Designing a minibinder against a putative gamma-glutamylcyclotransferase

The target is a putative gamma-glutamylcyclotransferase from Microbacteriaceae, possibly a single domain of the protein.

Target sequence: MSRWAHDDQRPLFAYGSLQFPMVHNAVLGRRAEIVRAQVSDWVPVRLSNRPFPALVSRSGAVTEGILFLDLSVDERSAMDEFEGPFYDLVGVRTIEGVDAVTYAANTTAPLSHVDEDHTRLVKWSPETFIRGDLPDYESRLVSWLAS

The starting design is a helical minibinder of 74 residues: MTLEELQMKMFDILEEIKKTSSDEEIEKGKERLKNILEEFIEEHKDDEEMQELAKLIFEVYVNVIDKYMAIKNQ

The site is mostly helical. It includes the target's Q19 to N25, loop residues R31 and I34, strand residue R36, and the stretch from P126 to S147. The binder faces it with helices 1 and 3.

Every structure here is a prediction, and all statements about binding are inferred from those predictions without any measurement. Each trial places mutations in the binder and compares the variant with the parent, the best design so far.

Trial 1. What do E15I, L53N and V64E do together? Result: The variant scores far below the parent, and no reliable binding pose emerges. In the parent, E15 forms a salt bridge with target R31, L53 rests on target E127, I130 and R131, and V64 on target E138, L141 and V142. Losing the bridge or placing a negative charge beside E138 could be costly, but the mutations cannot be separated.

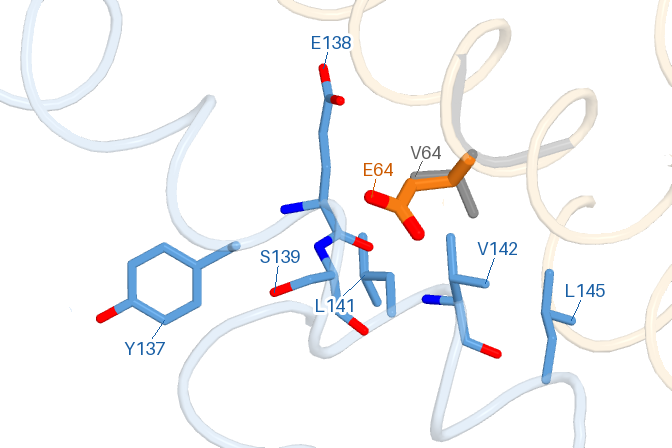
V64E laid onto the parent's pose near target E138, L141 and V142, with the old side chain gray, the new one orange and target residues blue. Here and below, any dashes link polar atoms that lie close in one sampled model; the discussion ignores those that don't recur across predictions.

Trial 2. How does the binder respond to F11L, L53E and V64L? Result: The predicted effect is strongly negative, and the placement becomes uncertain. The parent's F11 lies against target P21, N25, L141 and W144. Leucine may fill that space less well, while glutamate at 53 could repel target E127.

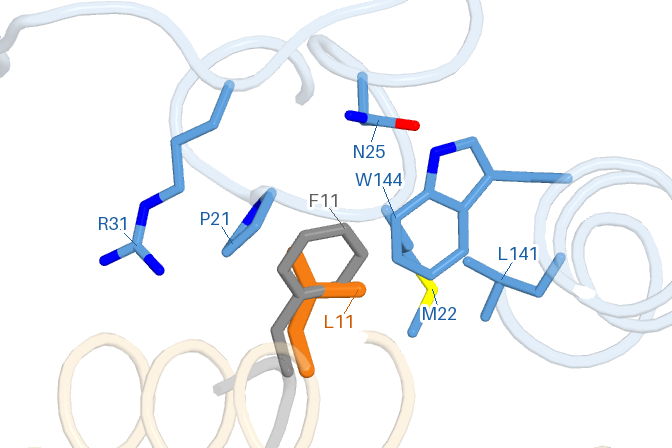
F11L laid onto the parent's pose among target P21, N25, L141 and W144.

Trial 3. What follows from K18V, Y61I and K67Y? Result: This is expected to be a much weaker binder, with no dependable pose. The parent's K18 hydrogen-bonds to the backbone of target W144 and S147, Y61 touches target M22, and K67 pairs with target E138. Removing both lysines plausibly sacrifices those polar links.

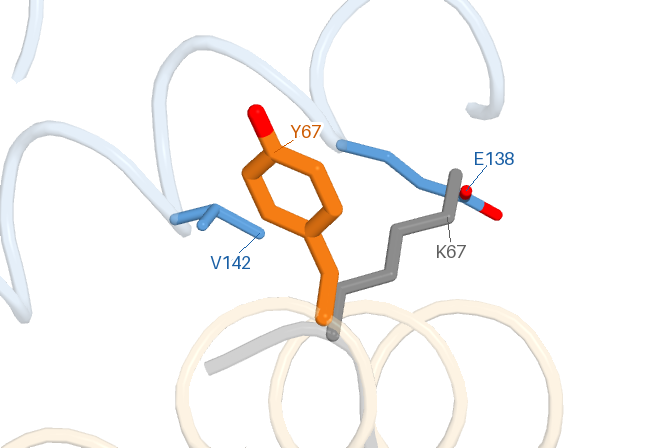
K67Y laid onto the parent's pose beside target E138 and V142.

Trial 4. What about L14Y alone? Result: The mutation is computed to be highly unfavorable, leaving the binding mode unresolved. L14, on helix 1, sits against target L141, W144 and L145. Tyrosine is probably too bulky or too polar for this hydrophobic patch.

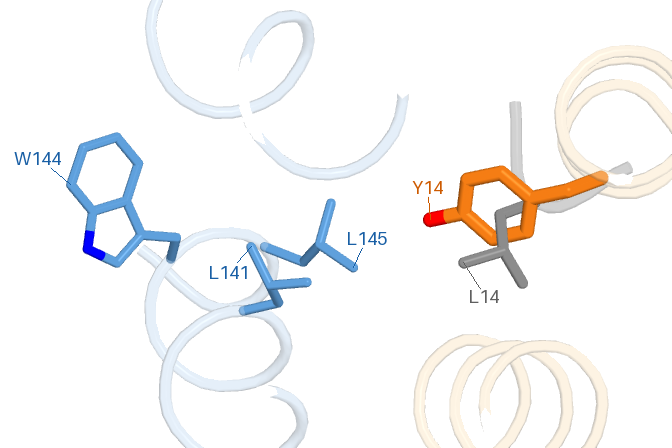
L14Y beside target L141, W144 and L145.

Trial 5. How does L53V compare? Result: It scores level with the parent, which is retained. Valine keeps leucine's contacts with target E127 and I130 but no longer reaches R131. A smaller hydrophobic side chain appears sufficient here.

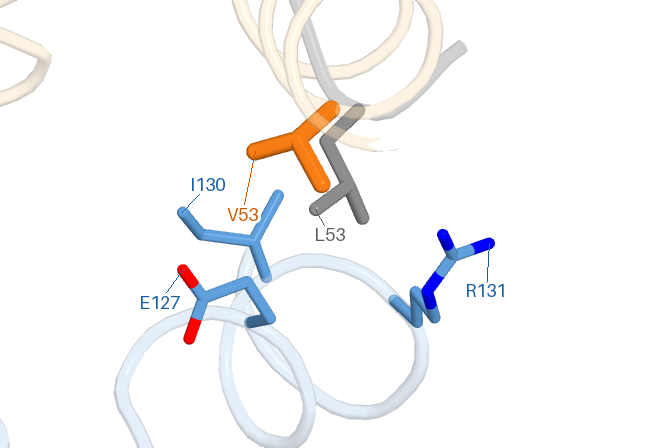
L53V beside target E127, I130 and R131.

Trial 6. What is the effect of E15W, K18M and K67V? Result: The variant falls far below the parent in score and has no trustworthy pose. The original residues make salt bridges or hydrogen bonds with target R31, the W144 and S147 backbone, and E138, respectively. Hydrophobic replacements cannot reproduce these links, which may explain the drop.

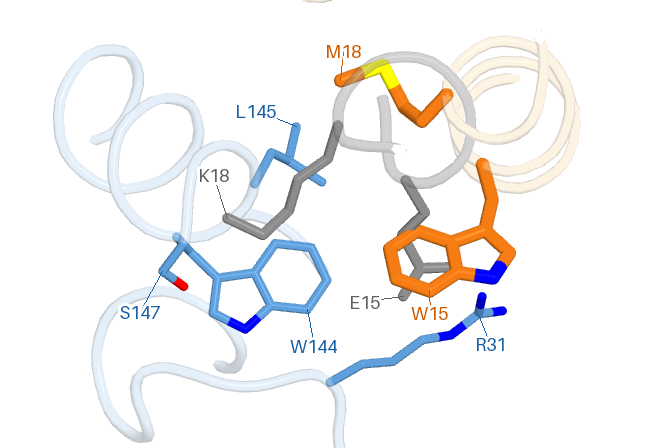
E15W and K18M near target R31, W144 and S147.

Trial 7. How do F11M, E15A and V64R fare? Result: The set is computed to be very unfavorable, and the binder's position is unclear. It removes the aromatic ring against target P21 and W144 and the charge paired with target R31, and brings a long charged side chain toward target L141 and V142. Any of these could contribute.

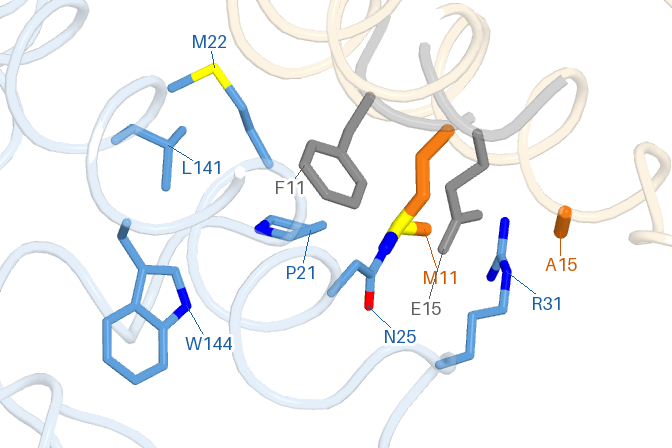
F11M and E15A near target P21, R31 and W144.

Trial 8. What happens with E4Y, I17V and L53R? Result: A far weaker binder is expected, and no pose is predicted with confidence. In the parent, E4 only grazes target Q19 and R36, and I17 only grazes target L145. L53 is more engaged, so repulsion between an arginine there and target R131 is one untested explanation.

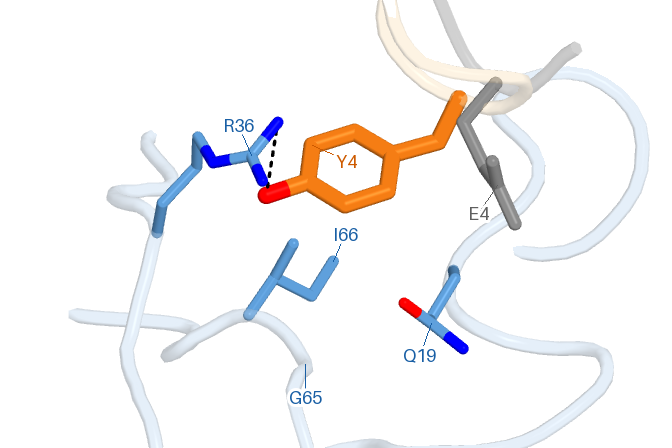
E4Y near target Q19, R36 and I66.

Trial 9. What does Y61S do? Result: The predicted effect is neutral, and the parent stays. Tyrosine rests on target M22, which serine hardly reaches. Elsewhere, binder F11 and L14 lose target L141, while binder V60 gains target P135 and V64 gains L145. The ring at 61 seems dispensable.

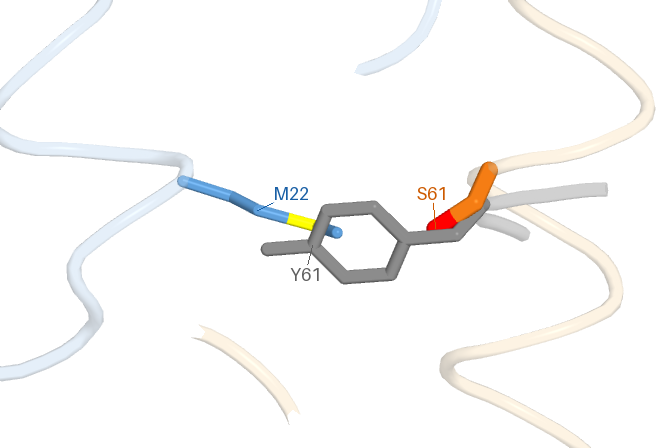
Y61S beside target M22.

Trial 10. How does helix 3 respond to I57T, V60Y and K67E? Result: The predicted effect is large and negative, with no well-defined pose. The parent's I57 contacts target I130 and L134, and V60 contacts target L134 and E138. Tyrosine may crowd that surface, and K67E replaces a salt bridge to E138 with like charges, but no mutation can be singled out.

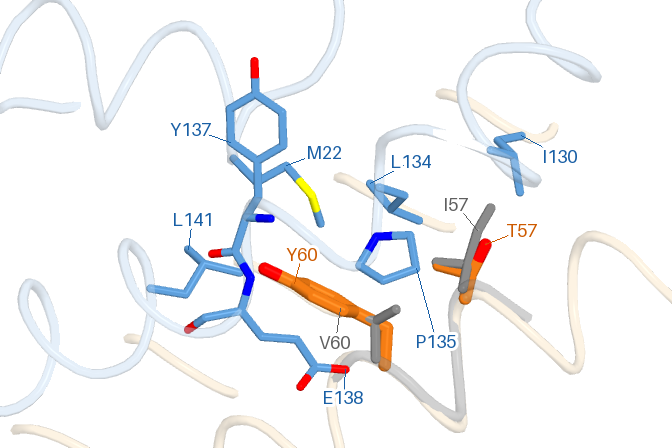
V60Y and I57T laid onto the parent's pose near target I130, L134 and E138.

Trial 11. What comes of E5D, Q7N and L56I? Result: The variant scores above the parent and replaces it, carrying all three mutations forward. E5 has no lasting target contact, whereas D5 forms a salt bridge with target R36. N7 preserves glutamine's contacts with target F20, P21 and M22, and I56 adds target R131 to the existing I130 contact. The new charge pair is a plausible contributor, though it is not tested alone.

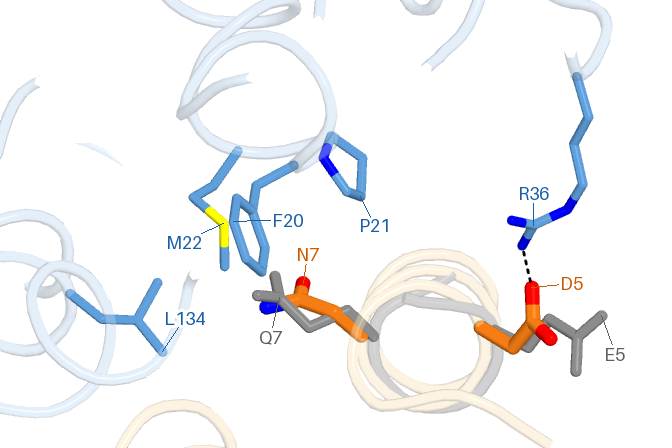
Q7N and E5D near target F20, P21, M22 and R36.

Trial 12. What do M8Y, K34T and V60L do? Result: The combination is computed to be favorable and becomes the parent. M8 rests on target P21. Y8 keeps that contact, extends to target H24, R31 and I34, and hydrogen-bonds to the backbone of target Q19. L60 retains target L134 and E138 and trades P135 for L141. Binder position 34, on helix 2, has no stable target contact before or after. Tyrosine's broad ring and hydroxyl may suit this partly polar surface, but the gain belongs to the set.

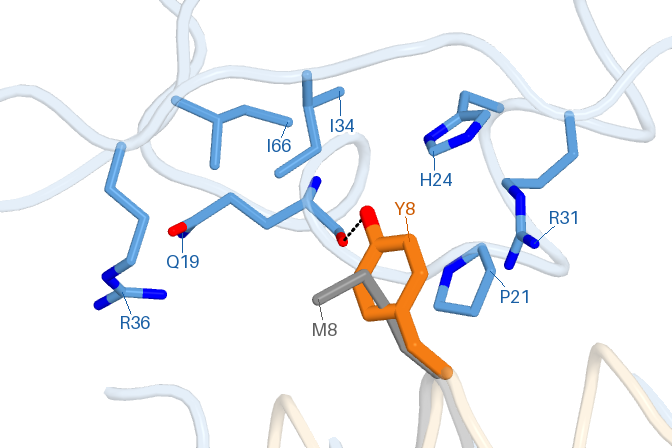
M8Y among target Q19, P21, H24, R31 and I34.

Trial 13. How does I56M fare? Result: It scores about the same as the parent and is not adopted. Methionine touches target I130 and R131 just as isoleucine does, although binder L60 loses target L141. This position seems to accept differently shaped hydrophobic side chains.

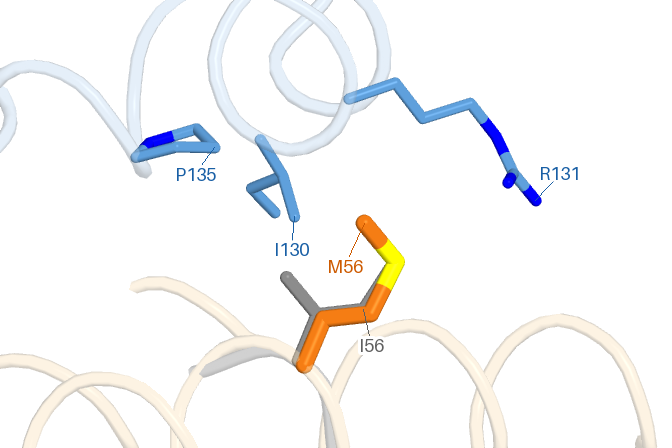
I56M beside target I130 and R131.

Trial 14. What is the outcome of F11Y, L53F and L60P? Result: The variant is expected to bind much more weakly. Y11 gains a hydrogen bond to target N25 but loses W144. F53 leaves target E127, I130 and R131 for P126, and P60 gives up target E138 and L141, keeping L134 and adding M22. Proline may also distort helix 3. The new hydrogen bond apparently cannot offset these changes.

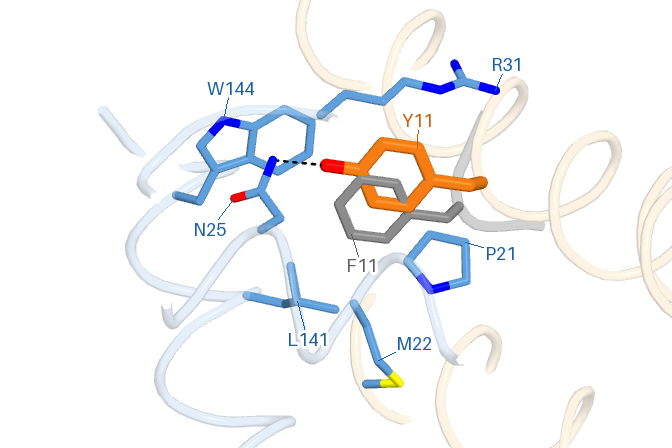
F11Y among target P21, N25, R31 and W144.

Trial 15. What does I57T do by itself? Result: The predicted effect is positive, and this variant becomes the parent. Threonine keeps target L134 but loses I130, while binder E4 exchanges a salt bridge with target R36 for contact with target F20 and P126. These contacts do not clearly explain the gain. I57T also appears in trial 10, on an earlier parent, so an unfavorable set can contain a useful mutation.

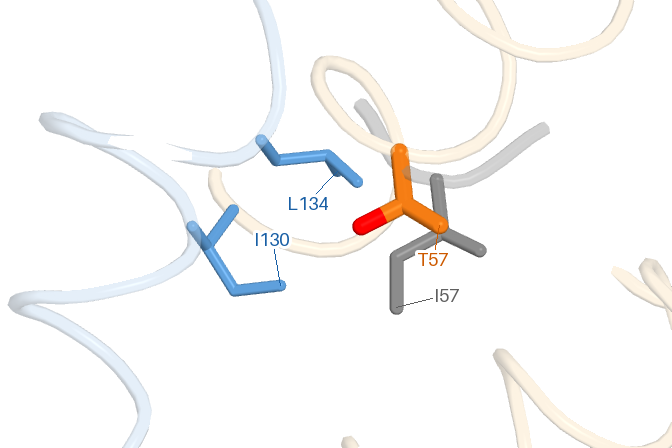
I57T beside target I130 and L134.

Trial 16. How does helix 1 respond to E4H, L14V and K18I? Result: The design scores far below the parent. H4 moves from target F20 and P126 to R36. V14 loses target L141 and only brushes L145. I18 touches L145 but lacks lysine's hydrogen bonds to target W144 and S147. Binder F11 and E15 also lose W144, suggesting that helix 1 has loosened from this end of the site.

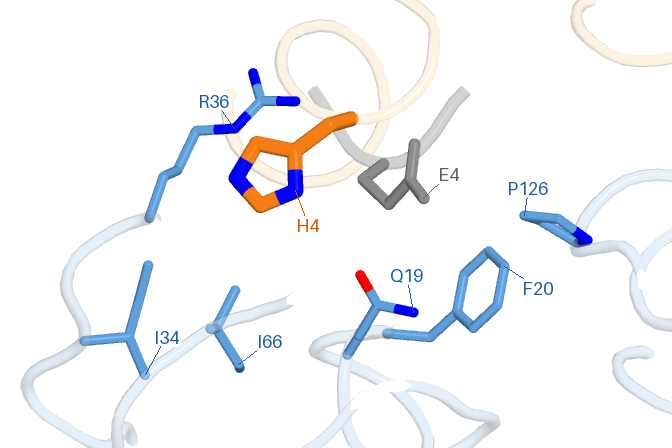
H4 of the E4H mutation near target F20, R36 and P126.

Trial 17. What about E4I? Result: It is expected to be a stronger binder and takes over as the parent. I4 keeps target F20 and P126 and adds Q19, and binder L3 gains target I130. An aliphatic side chain probably suits the phenylalanine and proline rings better than a charged glutamate does.

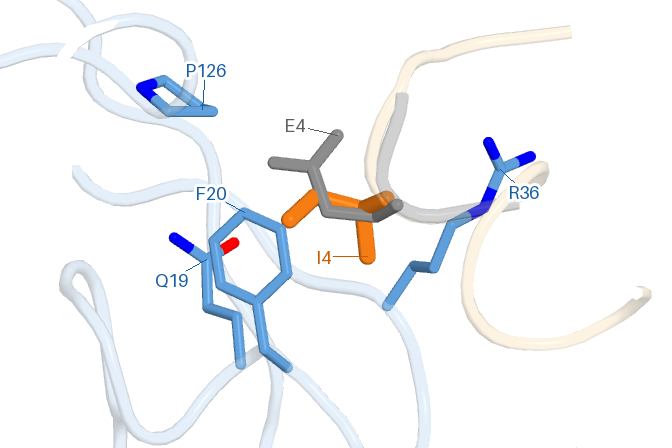
E4I beside target Q19, F20 and P126.

Trial 18. What results from E15S, K18R and I56L? Result: The computed effect is negligible, so the parent is kept. S15 still touches target W144 but loses the R31 salt bridge, R18 holds no consistent target contact, and L56 stays on target I130. Meanwhile, binder K19 hydrogen-bonds to the backbone of target A146 and S147, perhaps standing in for K18.

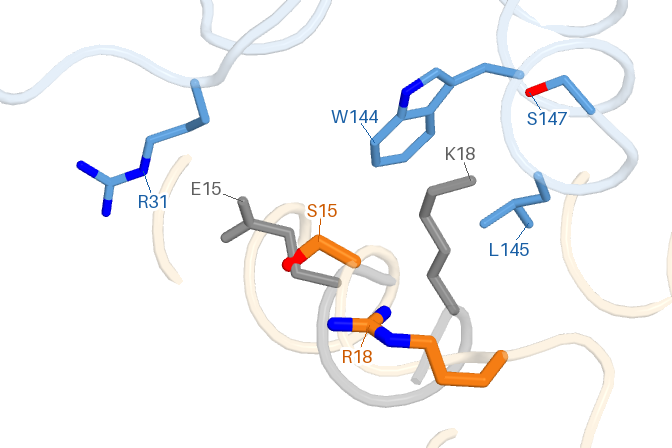
K18R and E15S near target R31, W144 and S147.

The best design is the one from trial 17, which carries E4I, E5D, Q7N, M8Y, K34T, L56I, I57T and V60L. It scores far above the starting design, and its interface is predicted with confidence.

Final sequence: MTLIDLNYKMFDILEEIKKTSSDEEIEKGKERLTNILEEFIEEHKDDEEMQELAKITFELYVNVIDKYMAIKNQ

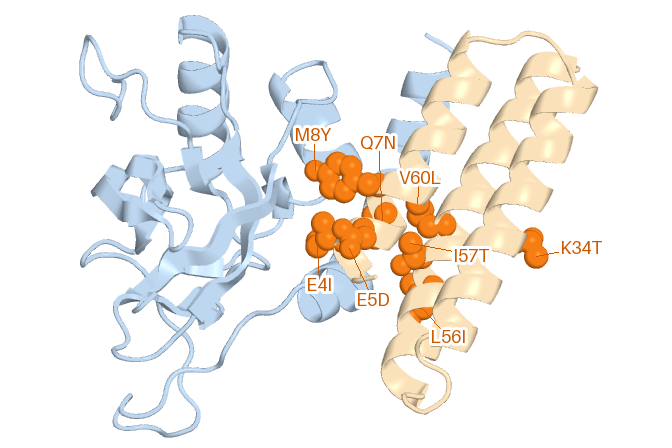
The final complex, with the target pale blue, the binder pale orange and side chains that differ from the start as orange spheres.

What does this target want from a binder? The predictions favor a hydrophobic face bordered by polar links. On binder helix 1, they favor isoleucine at 4 against target F20 and P126, and leucine at 14 against target L141 and L145. The best design also has aromatic rings at 8 and 11 around target P21, though neither is tested alone.

On binder helix 3, the predictions favor leucine or valine at 53 and a medium-sized hydrophobic residue at 56, both against target I130, and threonine at 57 against target L134. Binder L60 and V64 continue the surface over target E138, while position 61 tolerates serine.

Around this core, binder D5 pairs with target R36, D12 and E15 with R31, E49 and E52 with R131, and K67 with E138. A binder lysine at 18 or 19 reaches the target backbone near S147. The E15 bridge can be lost at no net predicted cost in at least one combination.

The clearest thing the predictions disfavor is tyrosine at 14. Replacing F11 or K67, putting a charge at 53 or 64, a hydrophobic residue at 18, or proline or tyrosine at 60 also warrants caution, although each appears only in unfavorable combinations.